Substitutions in a minibinder against flagellar basal body rod protein FlgB

Target, FlgB from the Bacteroidota/Chlorobiota group: MKLIDSDHSLLLGKAMDAMSLRQRITAANVANADTPGYRRHQVDFEEELRRVQESGNTRALRDVNASITETNEEVVLENELMEMADTQIRVHLLTRSLRHHFDMLRIGITGNNR

Starting binder, 89 residues: MSEEEAEELAEKMAGMSPEDRAEELAEALAESGSKKPGEIFEEYIARAKAAGDRKSKAKIYAEFILEEGDKYTPEELLLILKFFLSKLR

A model of the two together, with the target as the first chain:
Amino acid sequence: MKLIDSDHSLLLGKAMDAMSLRQRITAANVANADTPGYRRHQVDFEEELRRVQESGNTRALRDVNASITETNEEVVLENELMEMADTQIRVHLLTRSLRHHFDMLRIGITGNNR
Amino acid sequence: MSEEEAEELAEKMAGMSPEDRAEELAEALAESGSKKPGEIFEEYIARAKAAGDRKSKAKIYAEFILEEGDKYTPEELLLILKFFLSKLR
């Protein structure tokens, strides 16, 4: 019997880390909504992951990490709250997936599939 | 709280005013054996009401999701989010 694929475990860990970072970044956006000149920040993880998967370079999957981007957008409080709740829900779903399977994370990793 | 119980609660709340929804949600959380989370939820609601302005409310709601969000099911979080958004207008 082979051990569980370590690449899938690594990607799950990266997804959880990205969700944690995303939660902190959206909370920071809300805290700074009143700060003159502040522009919302976002966490880029799903887009980078999707781009690497589409390239077919499976080795590059190990190097995908969440990053923070300052956008040109102003903070919209309702959108930040919706994003925070969405992130928490995604964490719940990831946790359920860990209990049963070590398959790819379809919700957090592949969310921009058409 | 089970997923079935959360769905029943959401249906019951669909016809309620925002104030009645908040009371019903807090009561349901307390009865489901989530008494400590329900008490904390009510404290955050009271803080947001006392703050009054939209930006201060949003900061308090964001703090709640960050600090307490892992204690709720996805269905409960959706109800909580709908409540928060209704209070922000």

The site was largely helical. Target A27, V30, A31, L77, L81, M82, M84, A85 and I89 supplied nonpolar surface, while target Q23, E78, Q88, H92 and the loop residue D34 supplied polar groups. The binder faced them with helices 4 and 5. Structures and outcomes alike were computed, not measured, each effect coming from a comparison of predicted interfaces. Every round began from the best design so far, called the reference, and only an improvement replaced it.

Round 1. Against the starting reference, the variant with K to L at position 87 lost on predicted affinity. Neither side chain at this helix 5 position kept in contact with the target, so the contacts did not explain the loss.

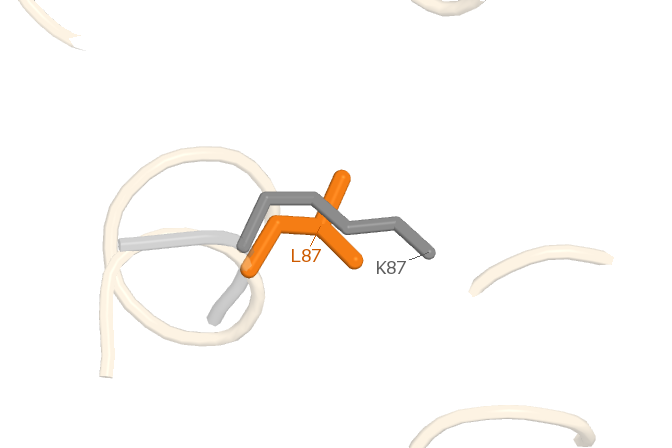
K to L at position 87, with the old side chain gray and the new one orange; target residues, blue in other close-ups, are too distant to be drawn. Throughout, dashed lines are the polar contacts of just the one model drawn; the description keeps to bonds found in a majority of the models.

Round 2. The binder with P to F at position 74 was predicted to underperform the reference by a wide margin. The helix 5 proline had rested against target I89 and H92, whereas the variant could not be placed reliably. A large aromatic group probably did not fit where the compact ring had sat.

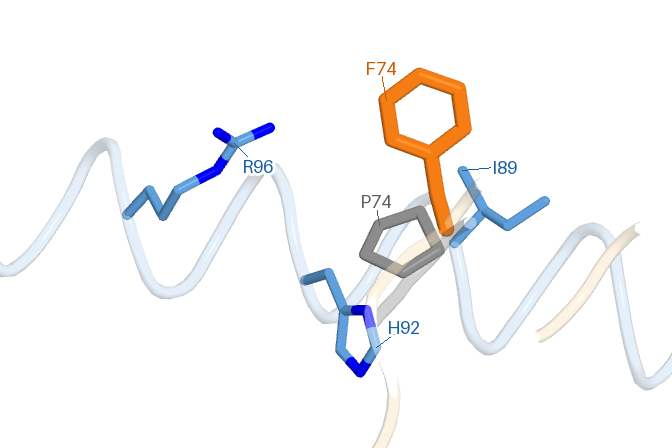
P to F at position 74, with target I89, H92 and R96.

Round 3. L to K at position 85 yielded a binder expected to grip the target far less firmly. The helix 5 leucine had lain against target E78 and M82; with lysine, no dependable binding arrangement emerged. Although lysine might have paired with the glutamate, placing a charge beside the methionine plausibly cost more.

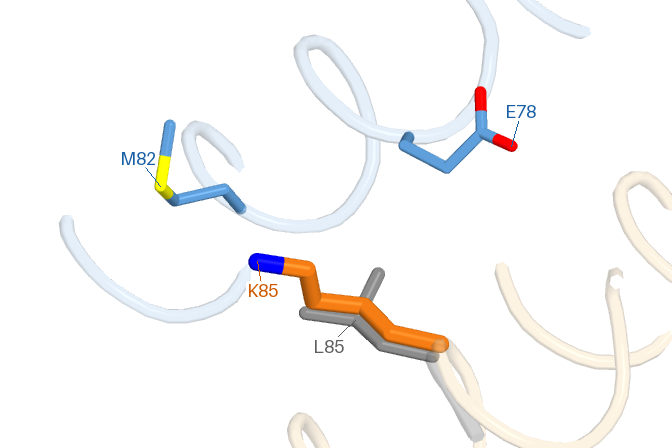
L to K at position 85, with target E78 and M82.

Round 4. With R to F at position 54, modelled binding was much looser. The helix 4 arginine had formed a salt bridge with target E78, which an uncharged ring could not reproduce. That loss was a likely cause, although the variant's placement was uncertain.

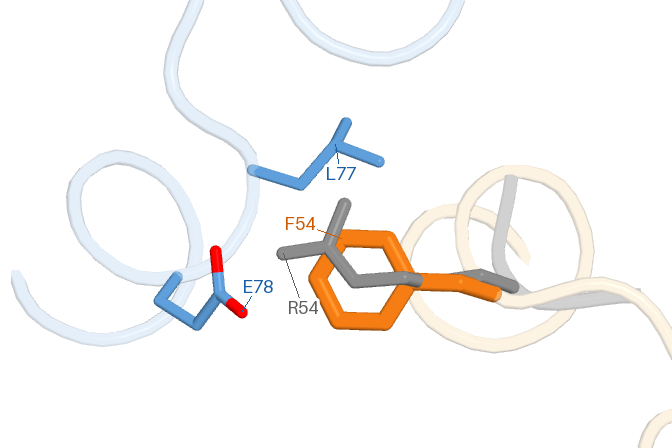
R to F at position 54, with target L77 and E78, the variant laid onto the earlier design's pose.

Round 5. Incorporating F to V at position 83 boosted predicted affinity, and this variant became the reference. Neither the aromatic ring nor the smaller valine consistently reached the target from this part of helix 5, so direct contacts could not account for the gain.

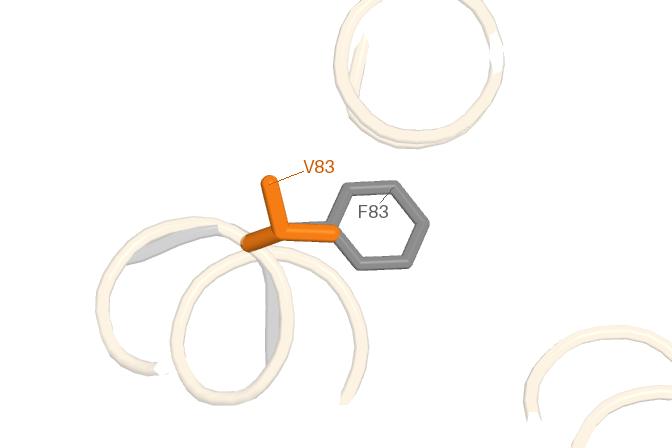
F to V at position 83, with no target residue near enough to draw.

Round 6. K to S at position 55 with A to V at position 58, both in helix 4, was computed to be detrimental. Serine hydrogen-bonded to target D34, against which lysine had packed, and valine retained alanine's contact with target L77. Despite gains elsewhere, binder A62 lost target V30 and binder L88 lost target E78. Neither substitution could be blamed alone.

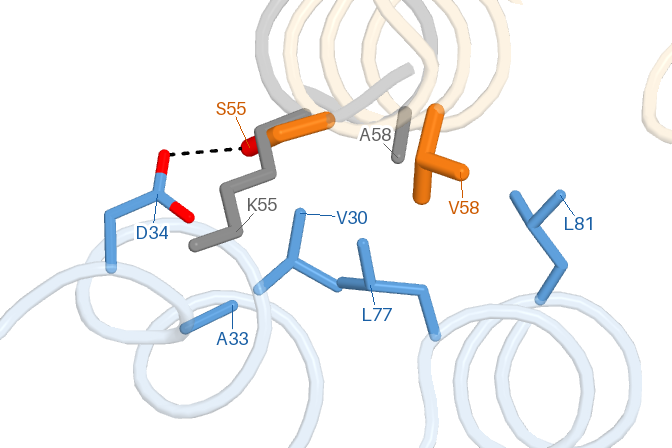
K to S at position 55 and A to V at position 58, with target V30, D34, L77 and L81.

Round 7. Against the reference, L to A at position 77 lost heavily on predicted affinity. This helix 5 leucine had reached target Q88 and I89, while alanine made no lasting contact. A methyl group was apparently too short to span the gap.

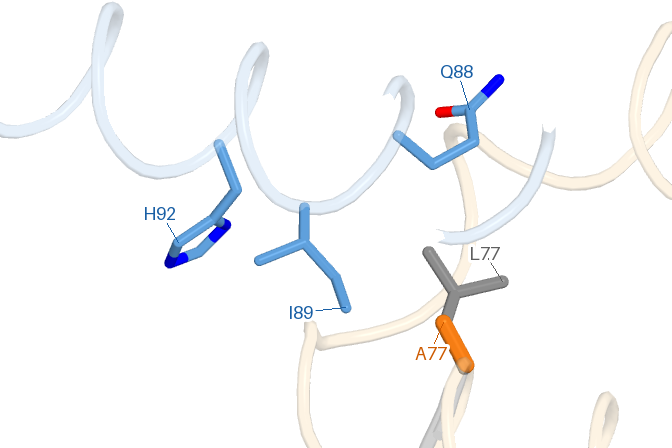
L to A at position 77, with target Q88, I89 and H92.

Round 8. The binder with L to F at position 85 fell far short of the reference in predicted binding. Phenylalanine met target E78, L81 and M82, as leucine did in the reference, and binder I65 gained a backbone hydrogen bond to target Q88. These contacts did not explain the loss; perhaps the flat ring fitted less well.

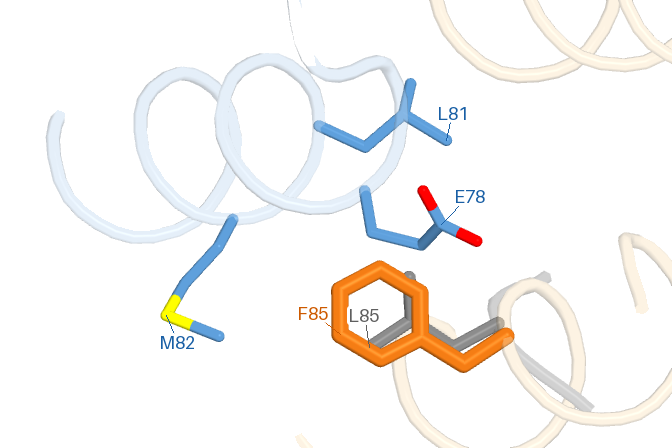
L to F at position 85, with target E78, L81 and M82.

Round 9. A to Y at position 58 gave a much weaker predicted grip. Alanine had sat against target L77, and the variant had no well-defined position on the target. Tyrosine was probably too bulky for a spot where helix 4 approached so closely.

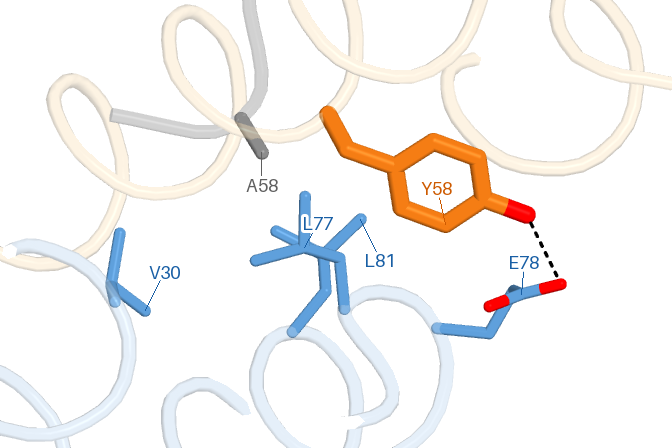
A to Y at position 58, with target V30, L77, E78 and L81.

Round 10. With L to D at position 77, the binder was expected to bind far more loosely. Aspartate kept leucine's contact with target I89 but not Q88, and binder L66 parted from target Q23. A short, charged side chain seemed a poor partner for isoleucine, since a carboxylate is costly to remove from water.

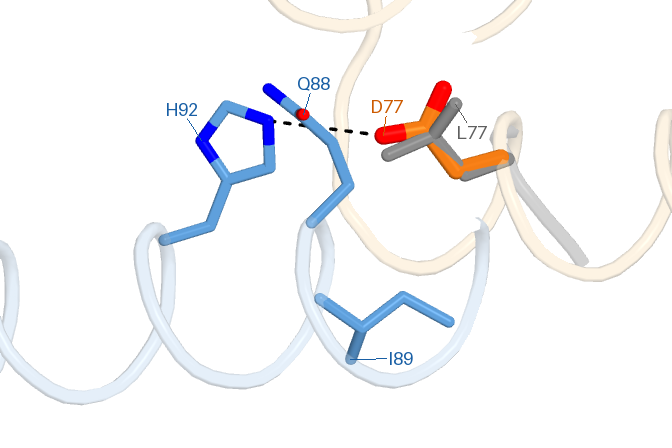
L to D at position 77, with target Q88, I89 and H92.

Round 11. Incorporating K to R at position 55 and L to Y at position 77 sharply reduced predicted affinity. Lysine had contacted target D34, and leucine target Q88 and I89, but the new complex was too uncertain to interpret. Arginine preserved the charge, making the bulky tyrosine a plausible cause, though it was not tested alone.

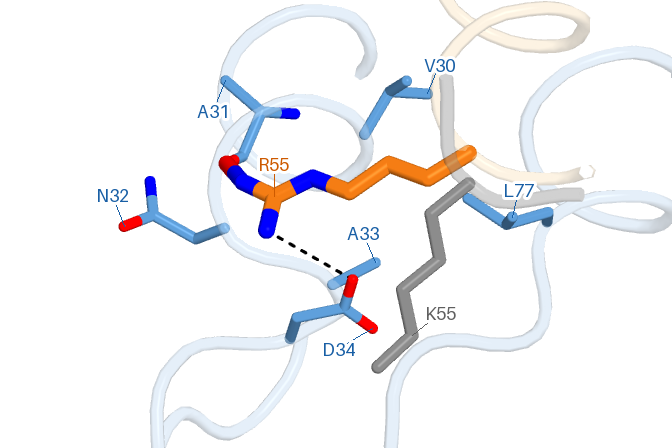
K to R at position 55, with target V30, A31, D34 and L77.

Round 12. For A to L at position 58 with L to Q at position 88, the computed verdict was unfavorable. Binder L58 extended beyond target L77 to E78 and L81, while glutamine in helix 5 gave up leucine's contact with target E78. Binder K59 exchanged packing against target V30 for a salt bridge with target D34. The added contacts evidently did not compensate, and the two substitutions' effects could not be separated.

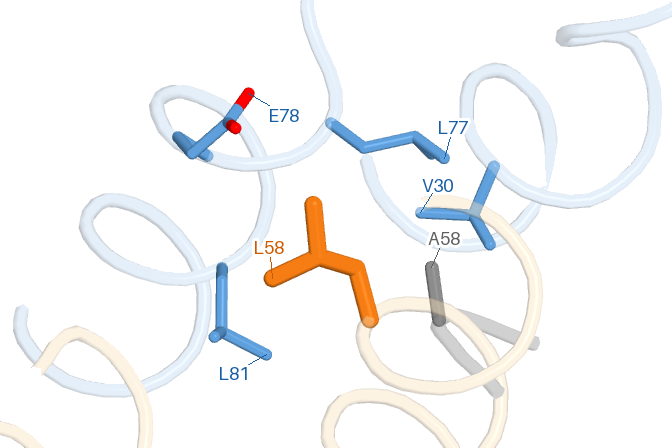
A to L at position 58, with target V30, L77, E78 and L81.

Round 13. The variant with A to V at position 62 and D to E at position 70, both in helix 4, won on predicted affinity and became the reference. Alanine had met target V30 and M84; valine met target A27, L81 and M84. Aspartate had only grazed target Q88 and H92, and glutamate grazed Q88 alone. Binder K55 also gained a hydrogen bond to the backbone of target A31. Fuller nonpolar packing by valine was a reasonable explanation, but the credit belonged to the pair.

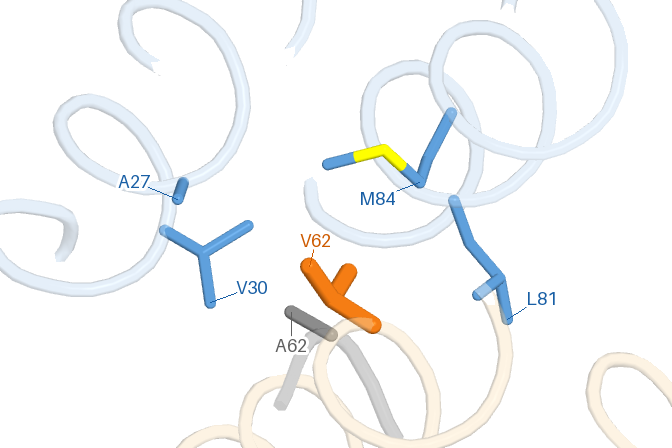
A to V at position 62, with target A27, V30, L81 and M84.

Round 14. The binder with E to K at position 27 was predicted to underperform the new reference. This helix 2 position had no persistent target contact with either charge, which left the result unexplained.

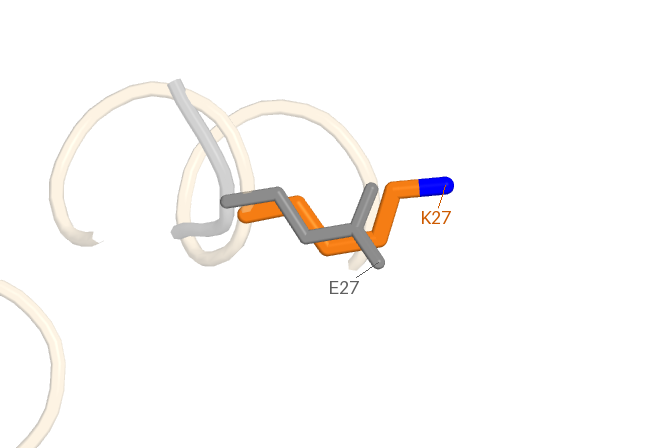
E to K at position 27, with no target residue near enough to draw.

Round 15. L to H at position 66 with F to V at position 84 yielded a far weaker modelled grip. The helix 4 leucine had packed against target Q23, whereas histidine merely brushed target Q88. In helix 5, valine scarcely reached target L81, on which phenylalanine had rested. Lost packing at either position, or both, probably outweighed new backbone hydrogen bonds from the binder to target Q88 and H92.

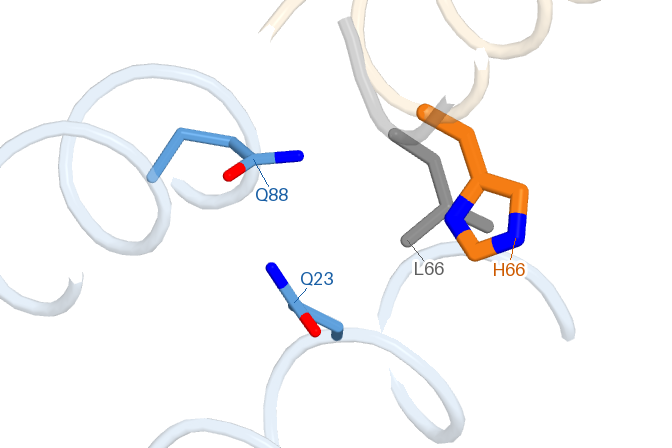
L to H at position 66, with target Q23 and Q88.

Round 16. With L to H at position 85, predicted binding was far looser. Leucine had covered target E78, L81 and M82, and the variant found no convincing placement. A polar ring presumably suited this mostly hydrophobic patch in neither shape nor chemistry.

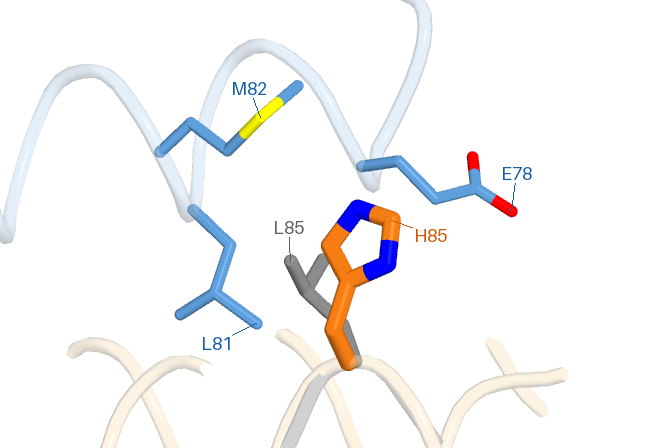
L to H at position 85, with target E78, L81 and M82, the variant laid onto the earlier design's pose.

Round 17. Incorporating K to Y at position 59 and L to W at position 77 greatly reduced computed affinity. Tyrosine in helix 4 only skimmed target V30, where lysine had packed, while tryptophan retained target Q88 and I89. Binder I65 lost target A85 and binder F84 lost target L81, although other contacts formed. One or both rings may have shifted the helices on the site.

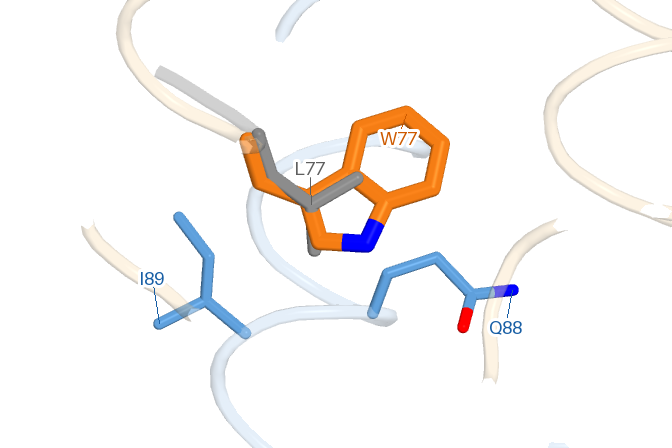
L to W at position 77, with target Q88 and I89, the old binder laid onto the new pose.

Round 18. L to M at position 85 was predicted to be strongly detrimental. Methionine kept the contacts with target E78, L81 and M82, but binder V62 lost target A27. So small a change hardly explained the size of the loss. Together with the lysine, phenylalanine and histidine results, it suggested that leucine's branched shape mattered as well as its hydrophobicity.

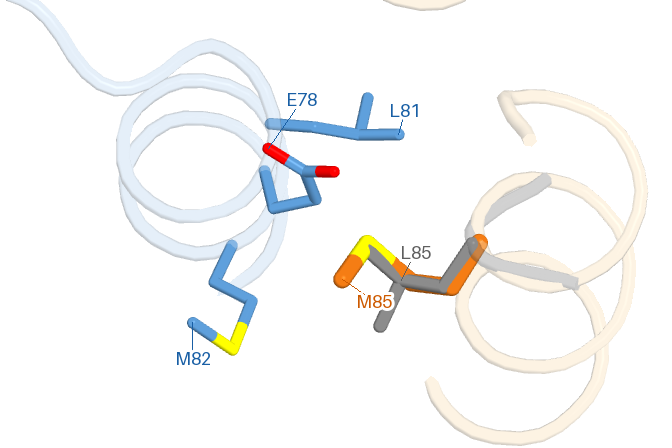
L to M at position 85, with target E78, L81 and M82.

Round 19. Against the reference, L to N at position 81 lost on predicted affinity. The binder's helix 5 leucine had spanned target L81, M82 and A85, of which asparagine kept only A85. Binder I65 and F84 also lost packing, while the backbones of binder G69 and Y72 gained hydrogen bonds to target H92. The polar amide probably covered this nonpolar surface poorly.

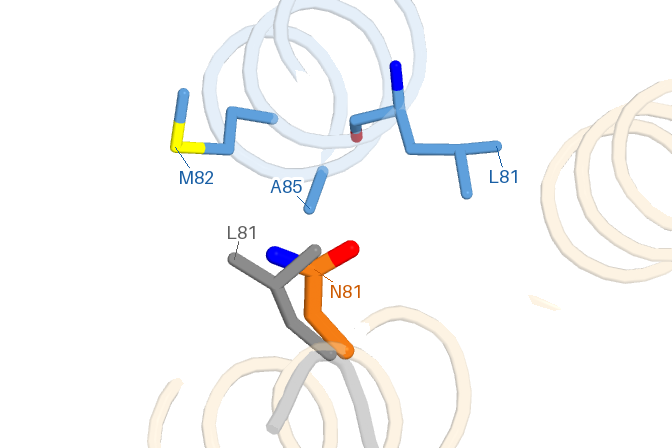
L to N at position 81, with target L81, M82 and A85.

The best design carried F to V at position 83, A to V at position 62 and D to E at position 70. It was predicted to bind far better than the starting binder, and its interface was modelled with confidence.

Final binder: MSEEEAEELAEKMAGMSPEDRAEELAEALAESGSKKPGEIFEEYIARAKAAGDRKSKAKIYVEFILEEGEKYTPEELLLILKVFLSKLR

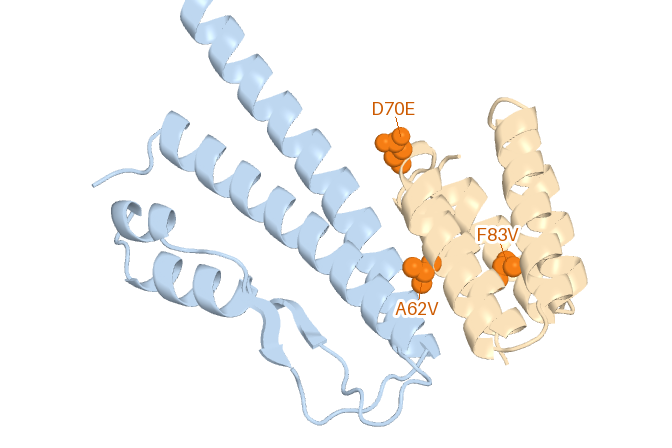
The final complex, with the target pale blue, the binder pale orange and side chains that differ from the start as orange spheres.

The predictions favored a closely fitted hydrophobic face on two binder helices. On helix 5, leucine was preferred to every replacement tried at position 77, against target Q88 and I89; at position 81, against target L81, M82 and A85; and at position 85, against target E78, L81 and M82. Compact binder P74 suited target I89 and H92. Binder L78, F84 and L88 extended this face, although none was varied alone.

On helix 4, the predictions favored binder R54 for its salt bridge with target E78, and a small A58 against target L77. Valine at position 62, facing target A27, L81 and M84, was favored in company with binder E70. Binder K55, K59, Y61, I65 and L66 completed the interface, but their individual requirements were not established.

The changes to avoid, on these predictions, were aromatic bulk at binder positions 54, 58, 74 and 85, and short, polar or charged replacements for the central leucines. Even methionine was disfavored at position 85. Away from the interface, binder V83, K87 and E27 were preferred to the alternatives tried, for reasons the contacts did not reveal.